Reshaping a nanobody against a bacterial methyltransferase family protein

An arginine on one strand of this target, a bacterial methyltransferase family protein, meets the starting nanobody's CDR3 through a salt bridge, backbone hydrogen bonds and packing. All structures and binding outcomes here are predicted by computation, and none is measured.

Target sequence: MAAENPGTVIEIGLAYGSSALAIGEALISVGGKRHLILDPFQESEFRDAGWKAIRAAQLDGIATLLRERSQIALPRFATEGLSADAAFVDGSHVFHNVFIDLYYLQMVIRPGGLVVLDDYWWPGVATAAHYFETNLGWQSQEVANGTPGRLRALRLPESPVKSDFRRLTPFWL

Starting nanobody: QVQLVESGGGLVQAEGSLRLSCLVSGDSSNILAIGWYRQAPGKQREFVARINYDDYKDYADSVRGRFTISKDNSKKTLYLQMGSLQPEDTAVYYCRLDSAKIYWGQGTQVTVSS

In silico complex, binder last:
């Protein structure tokens, strides 16, 4: 009777699959139910190497590869009421693409959920994240045991912060 | 609400064939993926095959080349054509639908005798 919304993690970008393997193993260990991976270029750019790695690790039952751009899939998820607990962002490094991904992720990731950005050392990635930190109440969390500056973990607020069109806190780095 | 009802299971001899059906009822709009999983006694549930929203099909390595997943949208039915069945394919087969929520059917037993 009591329906449990199973743990769902969204990953933007698959490439060669190293982060997806780690996420899939973590989900299994905590009883998570779904890993949604968005990568429209897996076949064309990587000859499906990342997906083949997921199959070889027998994670293809928990992971689903959606070969669709995040700019199309994430708005649809938001409209359909899909809720996820966390996201790993490892797609485009261009500011506006990262910004758009984060914008829609705030509608899909549950309050208090986690968003982890890869390649945070690129200015477009860092600057996009900083807007959400300084203007919308996302809070950084310590990332243990990693290359300095590569990963940024951000916790979404328990209550959404509304934008005030009369104010903009500078976010450029 | 979505309900999934599997059918078509049964007893079959090794090297035989069987077709499973999964009838989807209720509001089935906005499907991300729909597929089959199986669970043998004392084992964890494992992935078998899936059709994604873009009609891309994924198969577990253990069934690739022997099983074919398909769907008939007019009948709201998902199929699994199973060929070259072996005793290790013996399991309860479950239909799963991924949308905003995850739905499971009750399962249908497939038994492959040697």
């Amino acid at each position: 009777m009591a329906a449990e919304n199973p743990g769902t993690v969204i990953e933007i970008g698959l490439a060669y699959g190293s982060s997806a393997l780690a996420i899939g193993e973590a989900l299994i260990s905590v009883g998570g139910k779904r890993h949604l991976i968005l990568d429209p270029f897996q076949e064309s750019e990587f000859r499906d190497a990342g997906w083949k790695a997921i199959r070889a690790a027998q994670l293809d039952g928990i992971a689903t590869l959606l070969r669709e751009r995040s700019q199309i899939a994430l708005p649809r998820f938001a409209t359909e009421g899909l809720s996820a607990d966390a996201a790993f962002v490892d797609g485009s490094h261009v500011f506006h693409n990262v910004f758009i991904d984060l914008y829609y992720l705030q509608m899909v990731i549950r309050p208090g959920g986690l968003v982890v950005l890869d390649d945070y050392w690129w200015p477009g990635v860092a600057t996009a994240a900083h807007y959400f930190e300084t203007n919308l109440g996302w809070q950084s969390q310590e990332v243990a045991n990693g290359t300095p500056g590569r990963l940024r973990a951000l916790r979404l607020p328990e209550s959404p912060v509304k934008s005030d069109f009369r104010r903009l806190t500078p976010f450029w780095l | 609400q979505v309900q999934l009802v599997e059918s078509g299971g049964g007893l079959v001899q090794a090297e035989g064939s069987l077709r499973l059906s999964c009838l989807v009822s209720g509001d089935s709009s906005n499907i991300l993926a729909i597929g089959w999983y199986r669970q043998a006694p004392g084992k964890q549930r494992e992935f078998v095959a899936r059709i994604n929203y873009d009609d891309y099909k994924d198969y577990a390595d253990s069934v690739r080349g022997r099983f074919t997943i398909s769907k008939d949208n007019s009948k709201k039915t998902l199929y699994l054509q199973m060929g070259s069945l072996q005793p290790e394919d013996t399991a309860v087969y479950y239909c799963r639908l991924d949308s905003a929520k995850i739905y499971w059917g009750q399962g249908t037993q497939v038994t492959v005798s040697s």

Numbering runs sequentially along each chain, without an antibody scheme. The arginine is target R34, while CDR2 faces the stretch from target D60 to E68. Residues belong to the binder unless marked as the target's. Each mutant is made from, and compared with, the parent, meaning the best design so far.

Here R50Y in CDR2 and R96T in CDR3 are examined together, and predicted binding is greatly diminished. In the parent, R50 hydrogen-bonds to the backbone of target D60 and A63 and rests on target T64, whereas R96 only grazes the target. The mutant has no reliable docked position. Losing R50's bonds is a plausible cause, but neither replacement is tested alone.

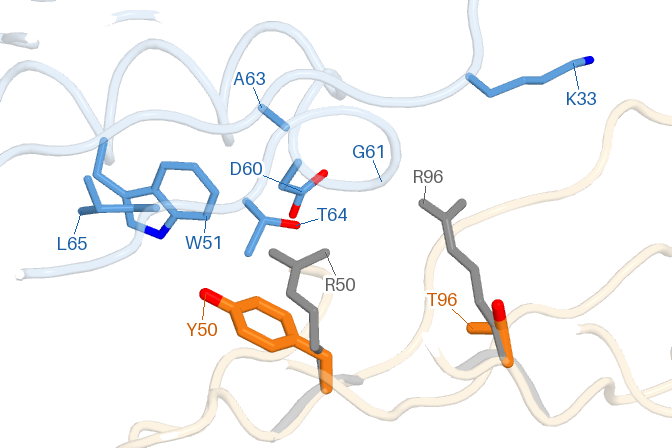
R50Y and R96T overlaid on the parent's pose near target K33, D60, A63 and T64, with old side chains gray, new ones orange and target residues blue. Here and below, any dashes link polar atoms that lie close in one sampled model; only those that persist from model to model count as bonds in the text.

If Y56G is made in CDR2, the binder is expected to bind worse. Y56 hydrogen-bonds to target R67 and lies against it, while glycine holds no stable contact. Nearby D58 also loses target W51. New bonds from Y53 and R96 to the target backbone apparently cannot compensate.

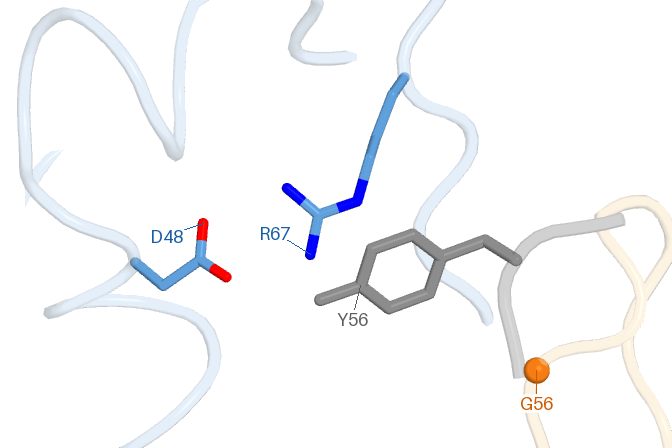
Y56G with target D48 and R67.

Predicted affinity following S99L in CDR3 is essentially unchanged. Both residues bond to target R34 through their backbone, which probably explains the tolerance. A salt bridge between D61 and target R55 disappears without evident cost.

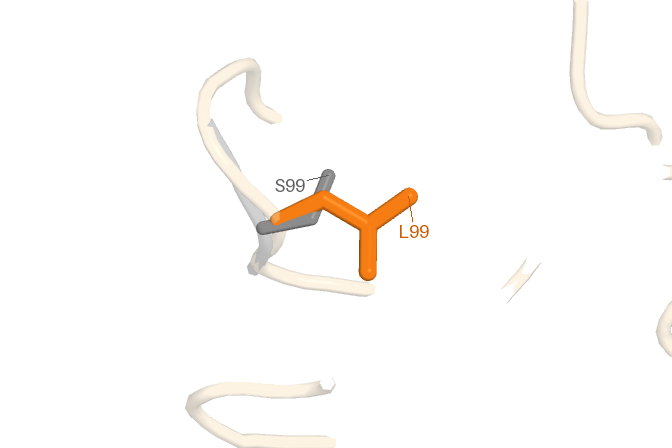
Y56's fellow loop residues aside, this close-up shows S99L, with no target residue near enough to draw.

There is reason to expect that N52T in CDR2 makes binding stronger. Asparagine only brushes target T64 and L65, but threonine packs against target L66. Its methyl group likely suits that nonpolar side chain better than an amide does. This mutant becomes the parent.

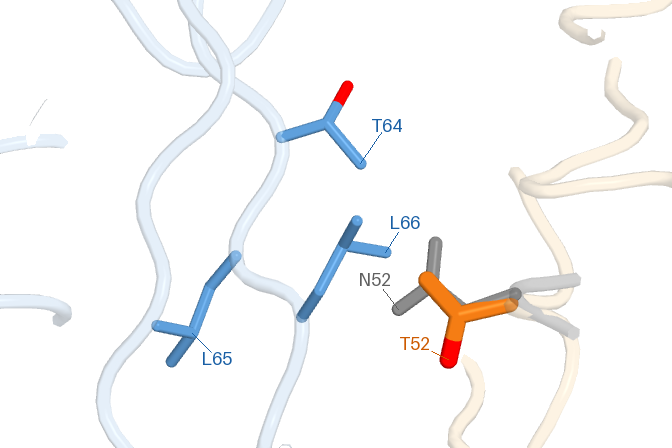
N52T with target T64, L65 and L66.

I102E in CDR3 sends predicted binding down. Isoleucine now rests on target K33 and R34, and glutamate scarcely reaches either. Although both are positively charged, no salt bridge forms, suggesting that this position uses them as a packing surface.

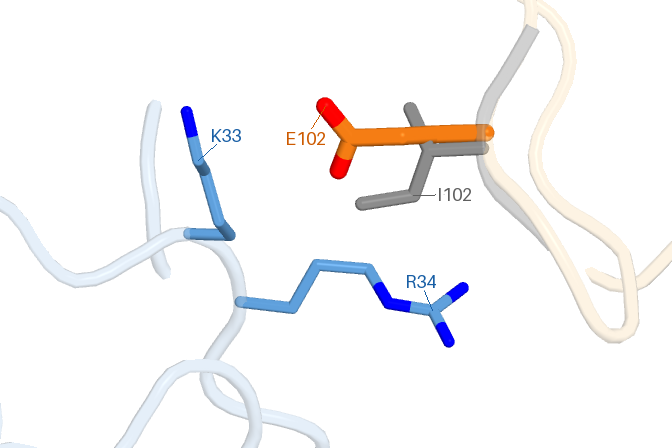
I102E with target K33 and R34.

For I102V, the predicted outcome is a gain of affinity. Valine keeps target R34, adds packing on target E4 and P6, and forms a backbone-to-backbone hydrogen bond with that E4. Y103 now meets target A3, and W104 bonds to target A2 and E4. A shorter nonpolar side chain may let the target's N-terminal segment settle alongside. The replacement is carried forward.

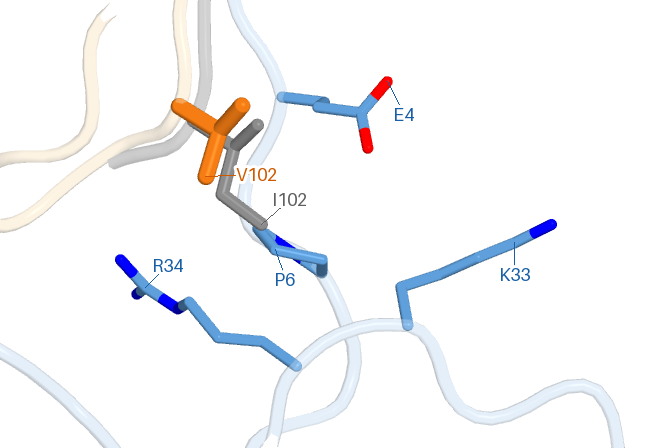
I102V with target E4, P6, K33 and R34.

Here Y103R in CDR3 is examined, and modelled binding is diminished. Tyrosine packs on target A3, but arginine finds no lasting partner, and V102 loses target E4 and P6. The ring seems to help hold the N-terminal segment in place.

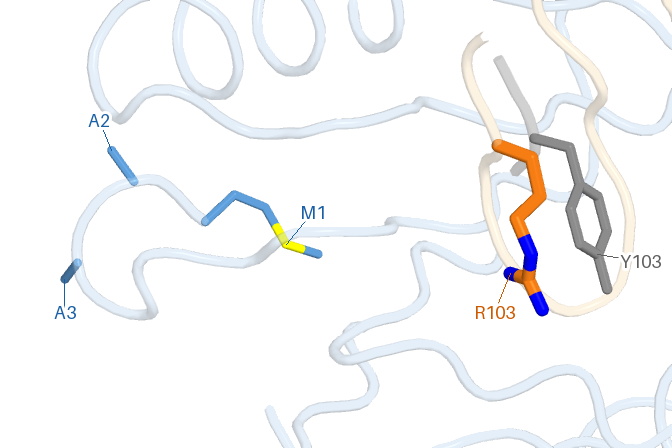
Y103R with target M1, A2 and A3.

If D98M is made in CDR3, the binder is predicted to bind far worse. Aspartate forms the salt bridge with target R34, which uncharged methionine cannot do, and the mutant cannot be placed on the target with confidence. That charge pair may anchor the loop.

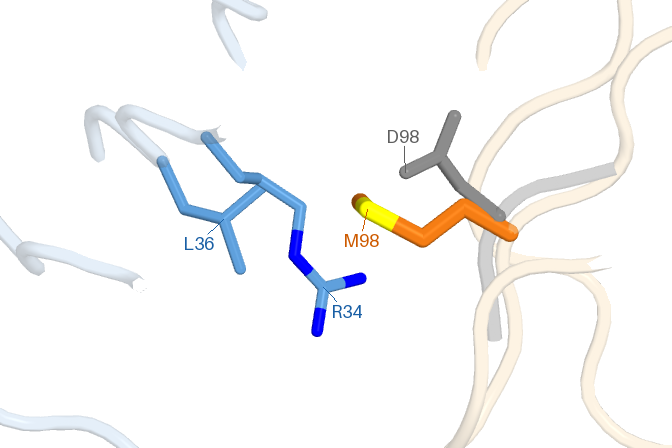
D98M overlaid on the parent's pose, with target R34 and L36.

Computed affinity following Y59S in CDR2 stays about the same. Tyrosine and serine both merely skim target R55 and D60, so the ring presumably has little to offer here.

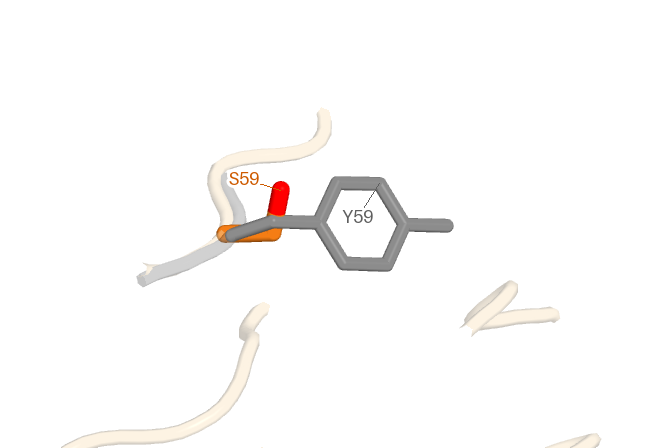
Y59S, with no target residue near enough to draw.

Y56F is expected to make binding neither stronger nor weaker. In this parent, Y56 hydrogen-bonds to target E43 and packs on target R67. Phenylalanine drops the bond and keeps the packing. Considered alongside glycine, this suggests that contact with target R67 matters more than the hydroxyl.

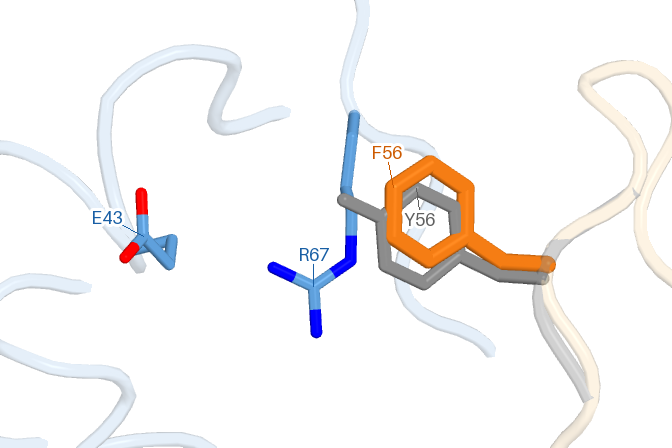
Y56F with target E43 and R67.

D98V takes predicted binding sharply down. The aspartate that pairs with target R34 is again removed, and no dependable complex emerges. Since a long and a short nonpolar side chain fare alike, the missing carboxylate is the likely cause.

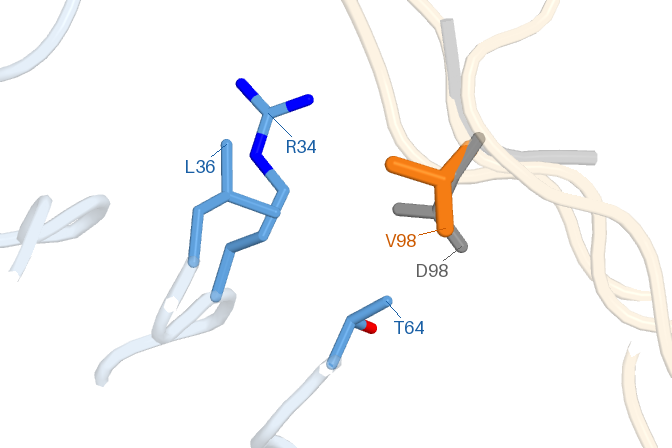
D98V overlaid on the parent's pose, with target R34, L36 and T64.

For S99N, the prediction is no real change in affinity. The backbone bond to target R34 survives, as it does with leucine, although V102 loses its packing on target E4. Side-chain identity appears to matter little at 99.

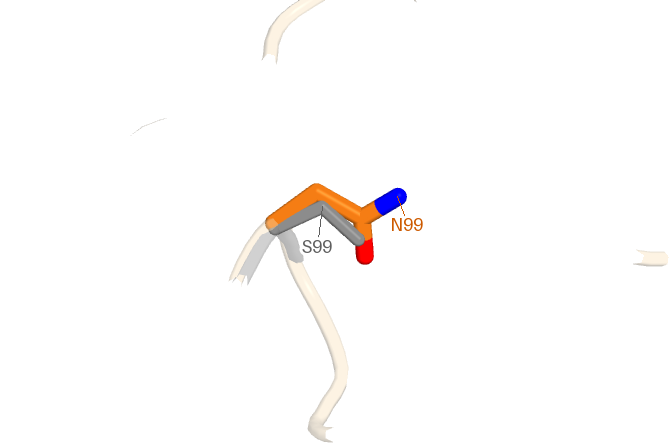
S99N, with no target residue near enough to draw.

Here A100F in CDR3 is examined, and predicted binding is greatly diminished. Like alanine, phenylalanine bonds through its backbone to target R34 and packs on target L82, so its own contacts do not explain the result. Elsewhere, Y56 loses target E43, R64 loses packing on target R55, and V102 loses packing on target E4. The bulky ring may shift the whole binder.

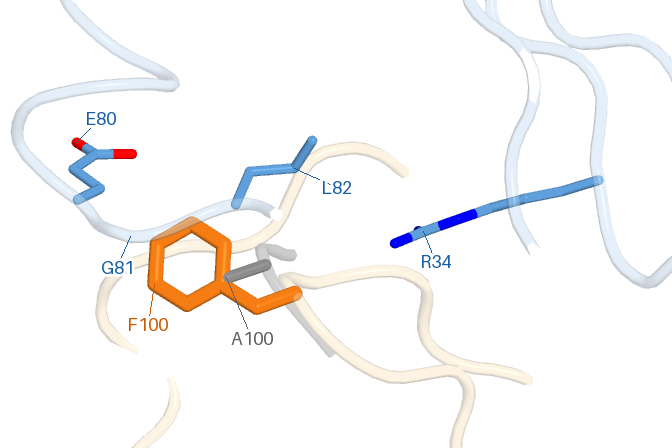
A100F with target R34, E80, G81 and L82.

If D58G is made in CDR2, the binder is expected to bind much worse. Aspartate hydrogen-bonds to target W51 and packs against it, whereas glycine only grazes target D60. L32, Y37 and F47 lose packing on target F77, G61 and D60, respectively, though L32 and Y53 gain other contacts. D58 may therefore help set how the binder sits.

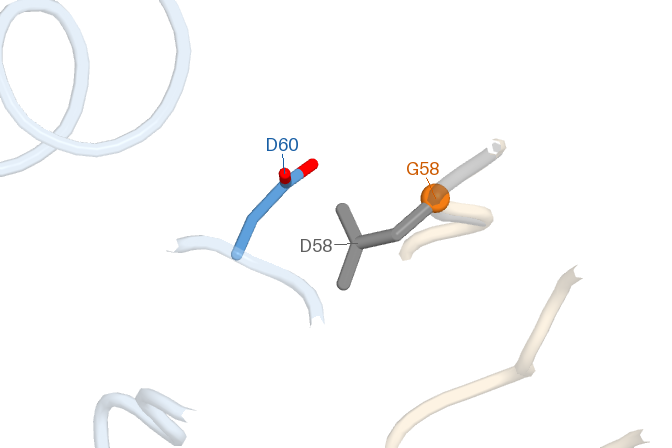
D58G with target D60, the parent overlaid on the mutant's pose.

Predicted affinity following Y56R and Y59K together is about unchanged. R56 turns the hydrogen bond with target E43 into a salt bridge and still packs on target R67, but brings like charges together there. K59, like tyrosine, makes little contact. Gains and losses may cancel, and the two replacements cannot be judged separately.

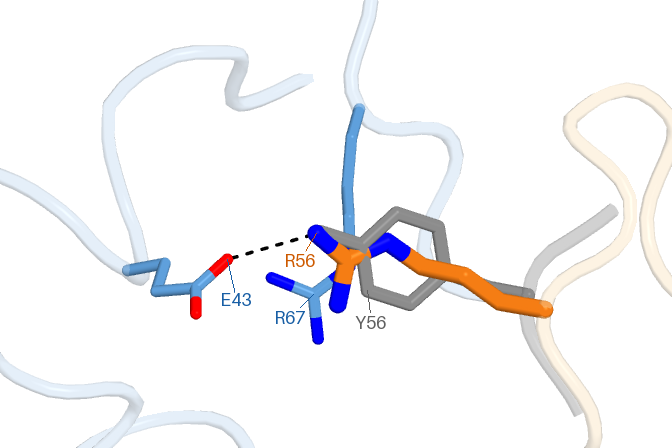
Y56R with target E43 and R67.

There is reason to expect that Y53H in CDR2 with K101L in CDR3 makes binding stronger. Histidine gives up tyrosine's packing on target L66 and E68, keeps the hydrogen bond to the latter and adds one to target R76. Its ring can both donate and accept, which may suit these oppositely charged partners. Leucine packs on target N5, where lysine only brushed target E4 and R34. L32 also gains target L36 and D54 bonds to the backbone of target R67, while Y56 loses target E43. Neither replacement can be credited alone, and both enter the parent.

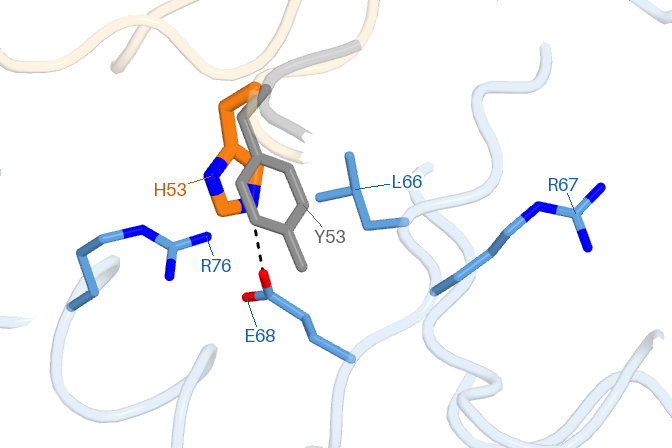
Y53H with target L66, R67, E68 and R76.

T52I leaves predicted binding flat. Threonine packs on target L66, while isoleucine only skims target T64, L65 and L66. D54 and D58 lose their contacts with target R67 and W51, and Y56 gains a bond to that R67. The contacts do not explain why these losses cost so little. The parent keeps threonine.

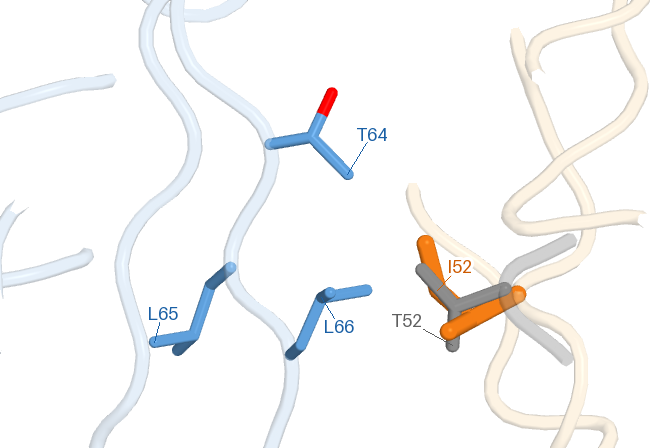
T52I with target T64, L65 and L66.

The best design overall carries N52T, Y53H, K101L and I102V. It has a confidently modelled interface and is predicted to bind far better than the starting nanobody.

Final nanobody: QVQLVESGGGLVQAEGSLRLSCLVSGDSSNILAIGWYRQAPGKQREFVARITHDDYKDYADSVRGRFTISKDNSKKTLYLQMGSLQPEDTAVYYCRLDSALVYWGQGTQVTVSS

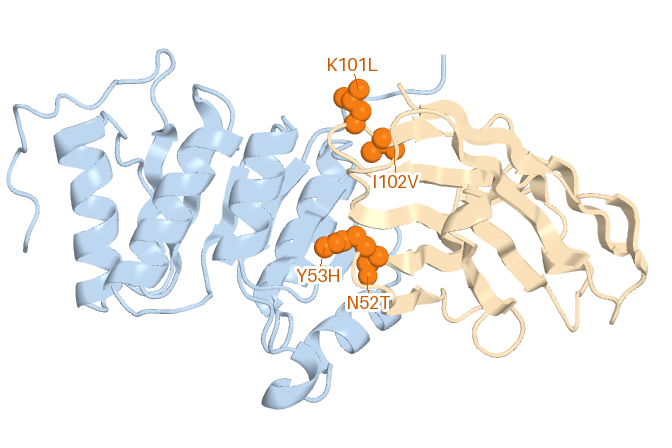
The final complex, with the target pale blue, the binder pale orange and side chains that differ from the start as orange spheres.

For this target, the predictions favor a CDR3 with aspartate at 98 to pair with target R34, a small residue at 100 beside target L82, and valine at 102 with tyrosine at 103 along the target's N-terminal segment. In CDR2 they favor aspartate at 58 against target W51, a side chain at 56 large enough to pack on target R67, and threonine at 52, though isoleucine does about as well. H53 and L101 are supported as a pair, and R50 is worth keeping, although it is only ever replaced together with R96. Positions 59 and 99 appear tolerant. The predictions argue against nonpolar replacements at 98, glycine at 56 or 58, a bulky ring at 100, glutamate at 102 and arginine at 103.